Designing a minibinder for a Bacillales general stress protein

A phenylalanine, its ring set between a valine and a glutamate, is a landmark of the binding site on this general stress protein from Bacillales. The site is mostly helical, mixing hydrophobic side chains with lysines and glutamates. All structures and outcomes here are computed predictions, untested by experiment.

Target sequence: MTKRIDVENVVKAKETIEELVREGTHKEDIYVFSHETDLEDKMAEVFGTEEVGMKEQGVLNKIKNIFSKRGDELRDQFEALGLSEQSAREAEEVLDDGRLVIVVTSE

Starting binder, 84 residues: SRDEAIINIIAFIALYLWLTRDEGIDEQDLITIIRILRRLLARTNDPRIRREIIRLIREARVLLRRQRRRRRGGGRGRRRRRNN

A model of the two together, with the target as the first chain:
């Protein structure tokens, strides 16, 4: 049964994933979702946009893509992982609020 | 705050390194990640944040050495000693 865990920020997401793995959840069953602009906003807050070069931006893009791996609509991705239509809608709202969503697939 | 932003950035990096470590991260990307981590280290005095950044730098360096061995030796083509 697919499970949804909403977390306040990426730090809590990291802690949650570590606990899931410790309890026996396989890495390939864990999916993490976040809005793409959050990482760039944090980088700009620390460094300013003028201090982030092309190599750094390229790496940041790759990091962001891990959290949004498909070009499909986010809601469709949630439903494909096994969330109900209502849960997928709620998950999208969580992401719009600046939080993160973890989806754990069973099997 | 700056420290809160730093905590978020390093958590993204930590998850990225963890989620992709078995797939082989490009050598130049790992070098760039280490550079970013060093710049973050220079922007905080919080010892807990600094300790985590240092841990991530060490982890990235392990992955970089692993990636360099793959390129140099063609890693998977080398037959290891038979077990059993």

That phenylalanine is target F47, which meets the binder's second helix. The first helix stretches from target V46 past L39 and F67 to I17. Each candidate carries substitutions in the binder and is compared with the best design so far, initially the starting one.

Problem: What do R35L and R43Q do?

Solution: The predicted effect is neutral, and neither is kept. Binder R35 only grazes target E56, and leucine finds no steady partner. Binder Q43 stays against target V46 and F47 but gives up arginine's hydrogen bond to the V46 backbone and salt bridge to E51. Those polar links seem dispensable here.

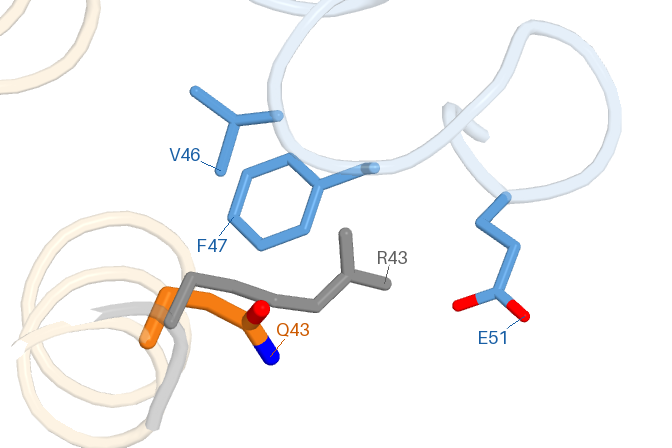
R43Q near target V46, F47 and E51, with the old side chain gray, the new one orange and target residues blue. The close-ups each come from a single predicted structure, whose polar contacts are dashed; some don't hold up in repeat predictions, and the text doesn't count them.

Problem: How does a candidate with I9M and I13W fare?

Solution: It scores below the starting design and is dropped. Binder I9 nestles among target L39, K42 and M43, whereas methionine misses L39. Tryptophan reaches target L60 and I63, where binder I13 only brushed I63. The added bulk may fit poorly, or the lost leucine contact may matter.

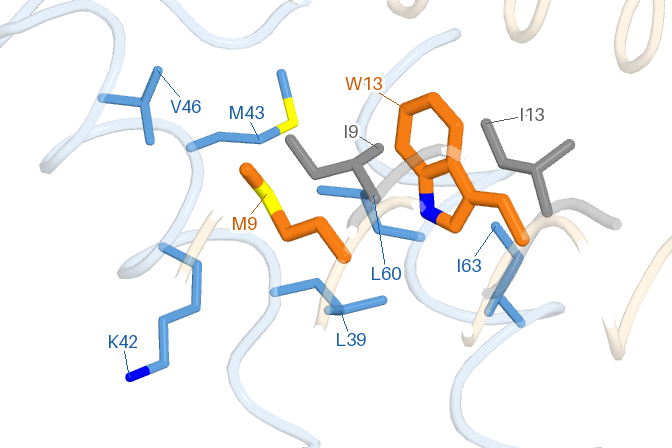
I9M and I13W among target L39, K42, M43, L60 and I63.

Problem: What follows from A5L with N8A?

Solution: The calculation shows no preference, so both are set aside. Binder L5 adds target V46 to alanine's contacts with K42 and E45, and binder A8 touches target K42 as asparagine did. Smaller shifts occur farther along the helix. Extra hydrophobic surface at this end brings no evident gain.

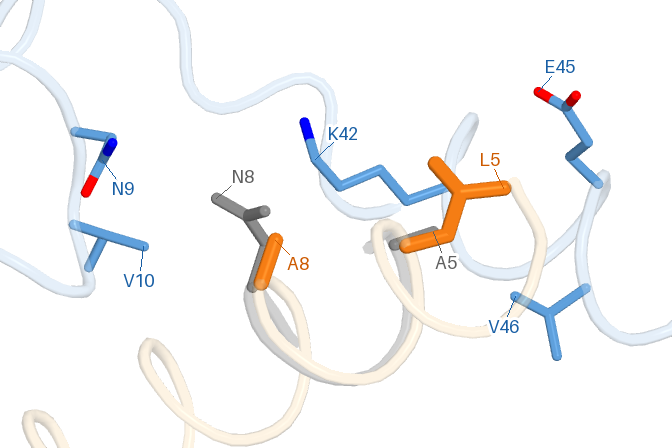
A5L and N8A beside target K42, E45 and V46.

Problem: How do Y16L and D29Q compare with the starting residues?

Solution: They score about the same and are not retained. Binder Y16 lies against target I63 and I66, while leucine meets K62 and I63. Glutamine at binder position 29 still touches target K62 but loses the salt bridge and the contact with V59. Exposed salt bridges compete with water, which may explain why this one can go.

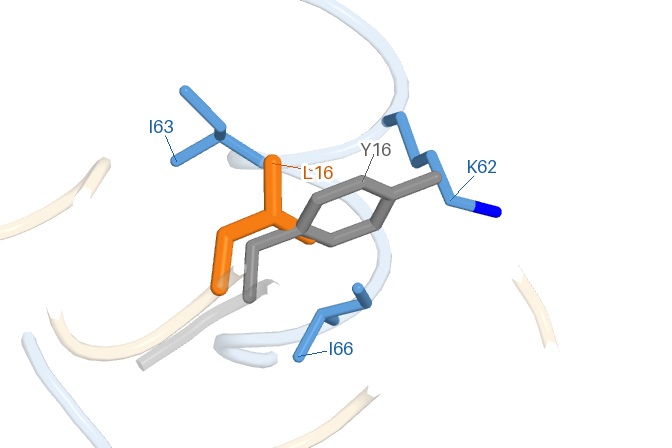
Y16L with target K62, I63 and I66.

Problem: What happens with F12L and T20I?

Solution: Predicted binding is essentially unchanged, and the starting design stays. Binder L12 keeps phenylalanine's partners, target V10, L39, I63 and F67, and adds T37. Binder I20 makes less contact with target I66 than threonine did. In this setting, leucine appears able to fill the hydrophobic pocket.

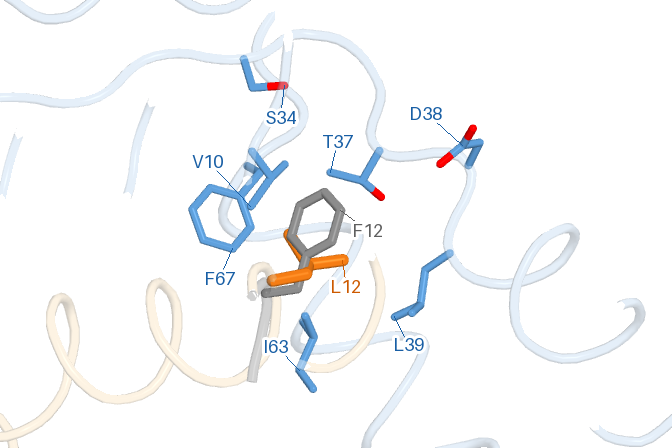
F12L surrounded by target V10, T37, L39, I63 and F67.

Problem: What is the effect of A14S and D22Y?

Solution: The candidate is computed to be level with the start and is not adopted. Serine sits against target K14 just as binder A14 does. Tyrosine trades the salt bridge from binder D22 to target K27 for a glancing touch, suggesting that this charge pair contributes little.

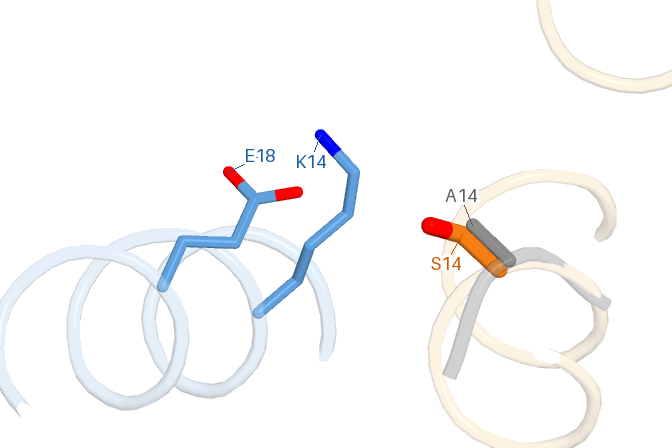
A14S near target K14 and E18.

Problem: How does the calculation treat Y16I with I36H?

Solution: It strongly disfavors them, and both are discarded. Binder I16 retains target I63 and I66. Histidine at binder position 36 keeps target M43 but exchanges E56 for M54, and binder R2, L15 and T32 lose contacts. A polar ring may sit badly against methionine, though the branched isoleucine at 16 could also be responsible.

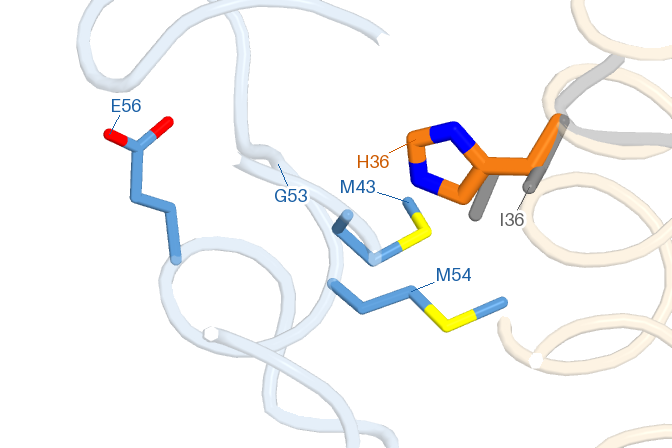
I36H near target M43, M54 and E56.

Problem: What about I6N together with Y16E?

Solution: The predicted effect is strongly negative, and the pair is rejected. Binder N6 still meets target V46, and binder E16 still meets target I63 and I66, while binder I9 slips off target L39. The partners hardly change, but an amide and a charge now face hydrocarbon. The likely cost is shedding water without gaining hydrogen bonds.

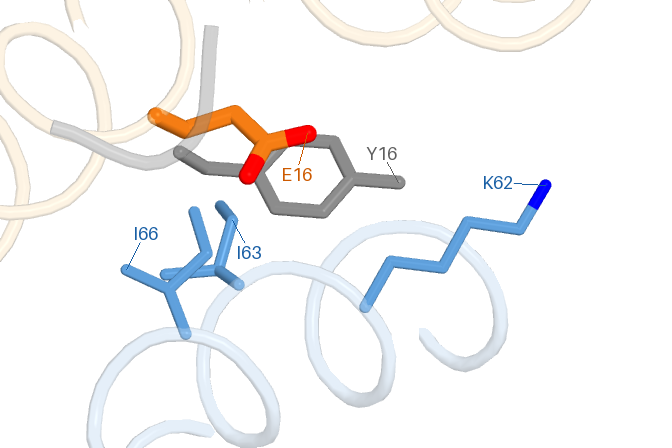
Y16E beside target K62, I63 and I66.

Problem: Where do I36A and R39Y leave the design?

Solution: They are predicted to diminish binding and are not kept. Alanine is too short for binder I36's contacts with target M43 and E56. Tyrosine stays on target F47 but loses binder R39's salt bridge and backbone hydrogen bond to target E51. Binder R2 and R43 also part from target V46. Either a cavity or the missing polar links could account for the decline.

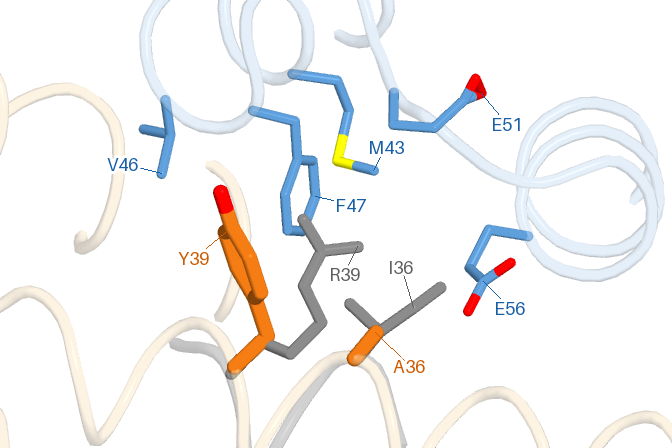
I36A and R39Y around target M43, F47, E51 and E56.

Problem: What comes of D22E and R35T?

Solution: The result is computed to be a tie, leaving the start in place. Despite keeping its charge, binder E22 loses the salt bridge to target K27. Binder T35 skims target E56, as arginine did. Both positions again look tolerant.

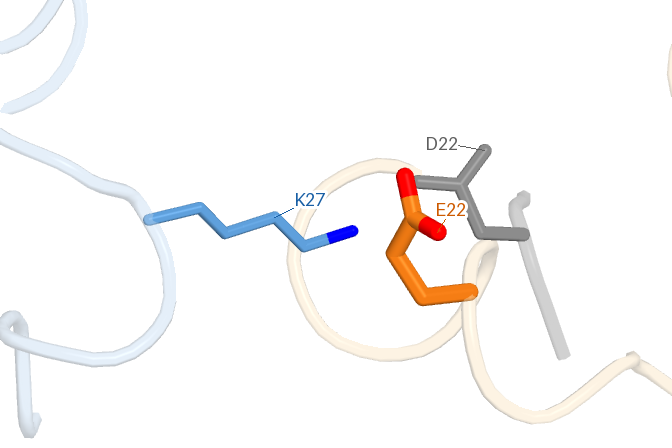
D22E near target K27.

Problem: How does the pair W18F and D29G perform?

Solution: It scores above the start and becomes the best design so far. Binder F18 keeps tryptophan's contacts with target I17, V21 and K27, adding E18 and a backbone hydrogen bond to K27. Glycine at 29 gives up the salt bridge to target K62, which binder D26 takes over, and binder L15 reaches target I17. The smaller ring may let the helix settle better, although neither substitution is tested alone.

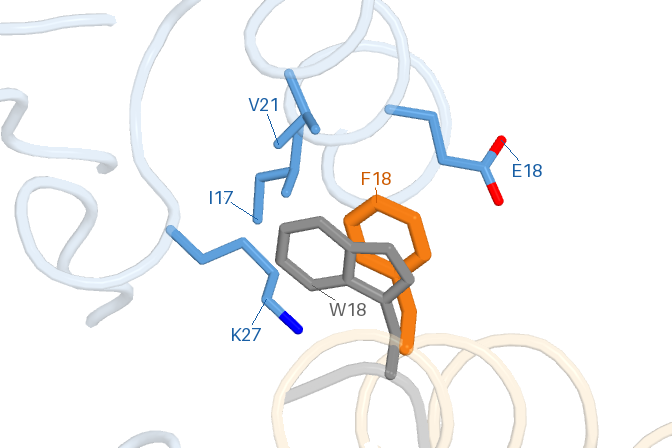
W18F with target I17, E18, V21 and K27.

Problem: What do D26E and G29D do on this background?

Solution: The calculation is indifferent, so neither goes forward. Binder D29 regains target V59 and the salt bridge to K62, while binder E26 loses its bridge to that lysine and binder I36 leaves target M43. It seems to matter little which acid pairs with the lysine.

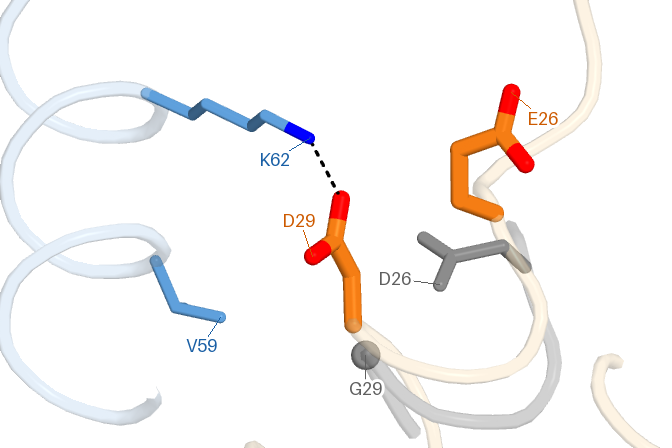
D26E and G29D near target V59 and K62.

Problem: What results from I9Y with I33V?

Solution: The candidate scores far below the best design so far and is dropped. Tyrosine keeps binder I9's contacts with target L39 and M43, loses K42, and extends to F47 and L60. Binder V33 meets target V59 as isoleucine did. A large ring with a hydroxyl may crowd this hydrophobic recess, though shortening residue 33 could contribute.

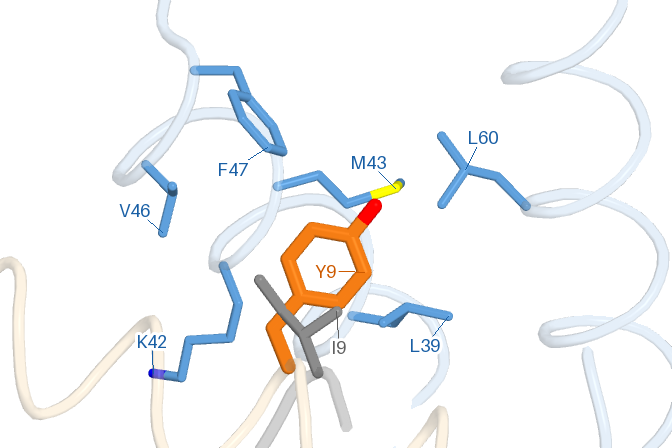
I9Y among target L39, K42, M43, F47 and L60.

Problem: What happens when L19Q accompanies G29D?

Solution: Predicted binding holds steady, and neither is retained. Binder L19 only brushes target I17, K27 and I66, while glutamine rests on I66. Binder D29 again recovers target V59 and takes K62 from binder D26. Aspartate has now returned twice without a net penalty, hinting that the earlier gain does not depend on glycine.

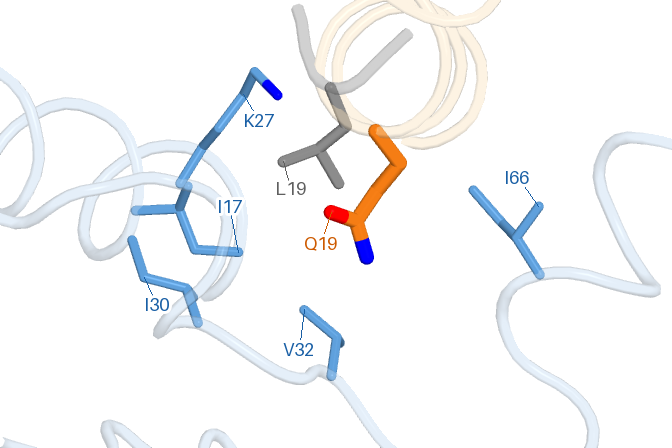
L19Q near target I17, K27 and I66.

Problem: How do I7V and N84Q fare?

Solution: Their computed effect is negligible, and they are left out. Binder residue 7 has only a light touch on target V11 in either form, and the binder's last residue has no lasting partner. Conservative changes at such peripheral positions would be expected to do little.

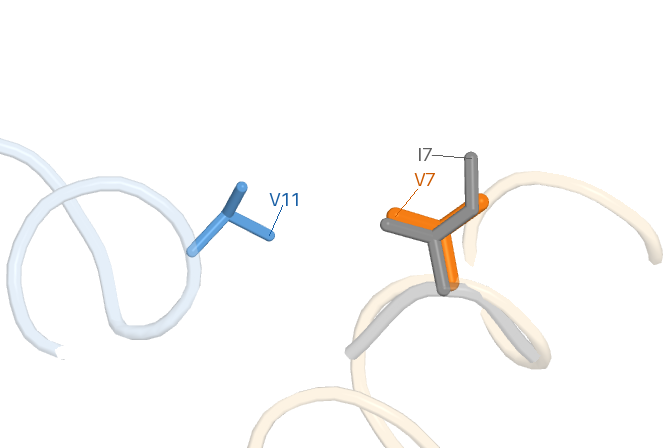
I7V beside target V11.

Problem: What is the outcome of F18M with R21Q?

Solution: They are predicted to boost binding, and both are carried forward. Binder M18 keeps target I17 and E18 but releases V21 and K27. Glutamine removes the positive charge that binder R21 held near target K27. Binder L19 now settles on target I17 and I30, and binder R55 forms a salt bridge with target E18, though binder D26 loses target K62. Reduced repulsion and a more flexible side chain are both plausible causes.

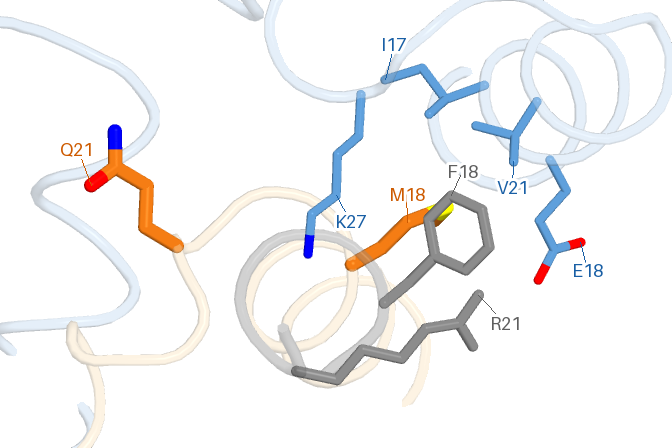
F18M and R21Q near target I17, E18, V21 and K27.

Problem: What do S1R and F12L do to this design?

Solution: They are computed to be unfavorable and are discarded. Binder residue 1 only skirts target E45, before and after. Leucine keeps binder F12's contacts with target V10, T37, L39 and F67 but loses I63, and binder I7, I9 and L15 also shed contacts. Since F12L was tolerated earlier, the cost may come from the changed background or from the arginine.

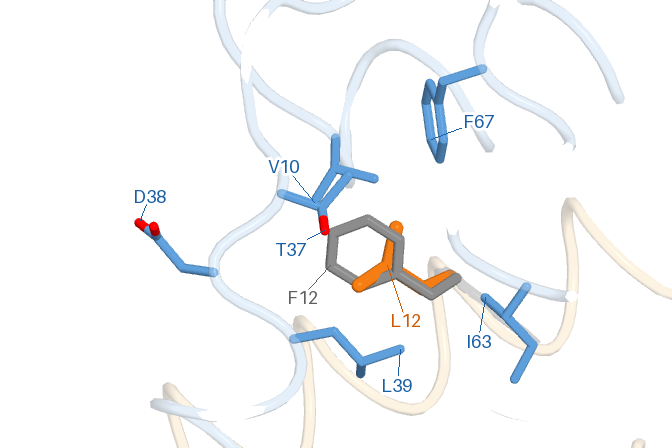
F12L among target V10, T37, L39, I63 and F67.

The best design overall comes from the F18M and R21Q candidate. It differs from the start by W18M, R21Q and D29G, scores far above it, and has a confidently predicted interface.

Final sequence: SRDEAIINIIAFIALYLMLTQDEGIDEQGLITIIRILRRLLARTNDPRIRREIIRLIREARVLLRRQRRRRRGGGRGRRRRRNN

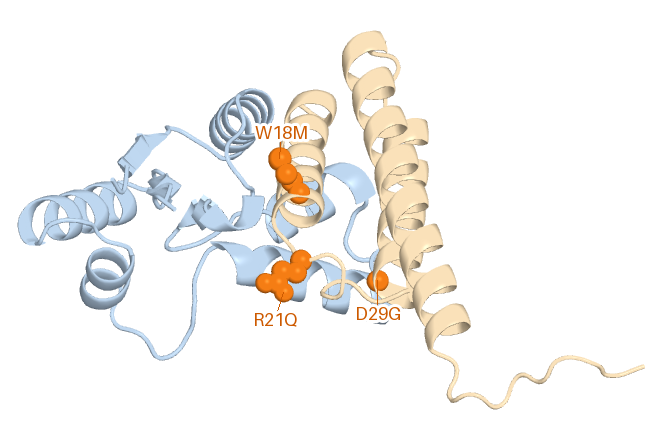
The final complex, with the target pale blue, the binder pale orange and side chains that differ from the start as orange spheres.

What does this target want? Allowing for the paired substitutions, the predictions favor a hydrophobic core on the binder: isoleucine at 6 against target V46, isoleucine at 9 against target L39 and M43, phenylalanine at 12 among target V10, I63 and F67, tyrosine or leucine at 16 on target I63, and isoleucine at 36 on target M43. They also favor retaining binder R39 against target F47 and E51. Near target I17 and K27, they prefer a slimmer hydrophobic residue at binder position 18, with methionine there and a neutral residue at 21 as the best combination.

The calculations counsel against polar groups at binder positions 6, 16 and 36, large rings at 9 and 13, and shrinking 36. The salt bridges from binder positions 22, 29 and 43 appear optional.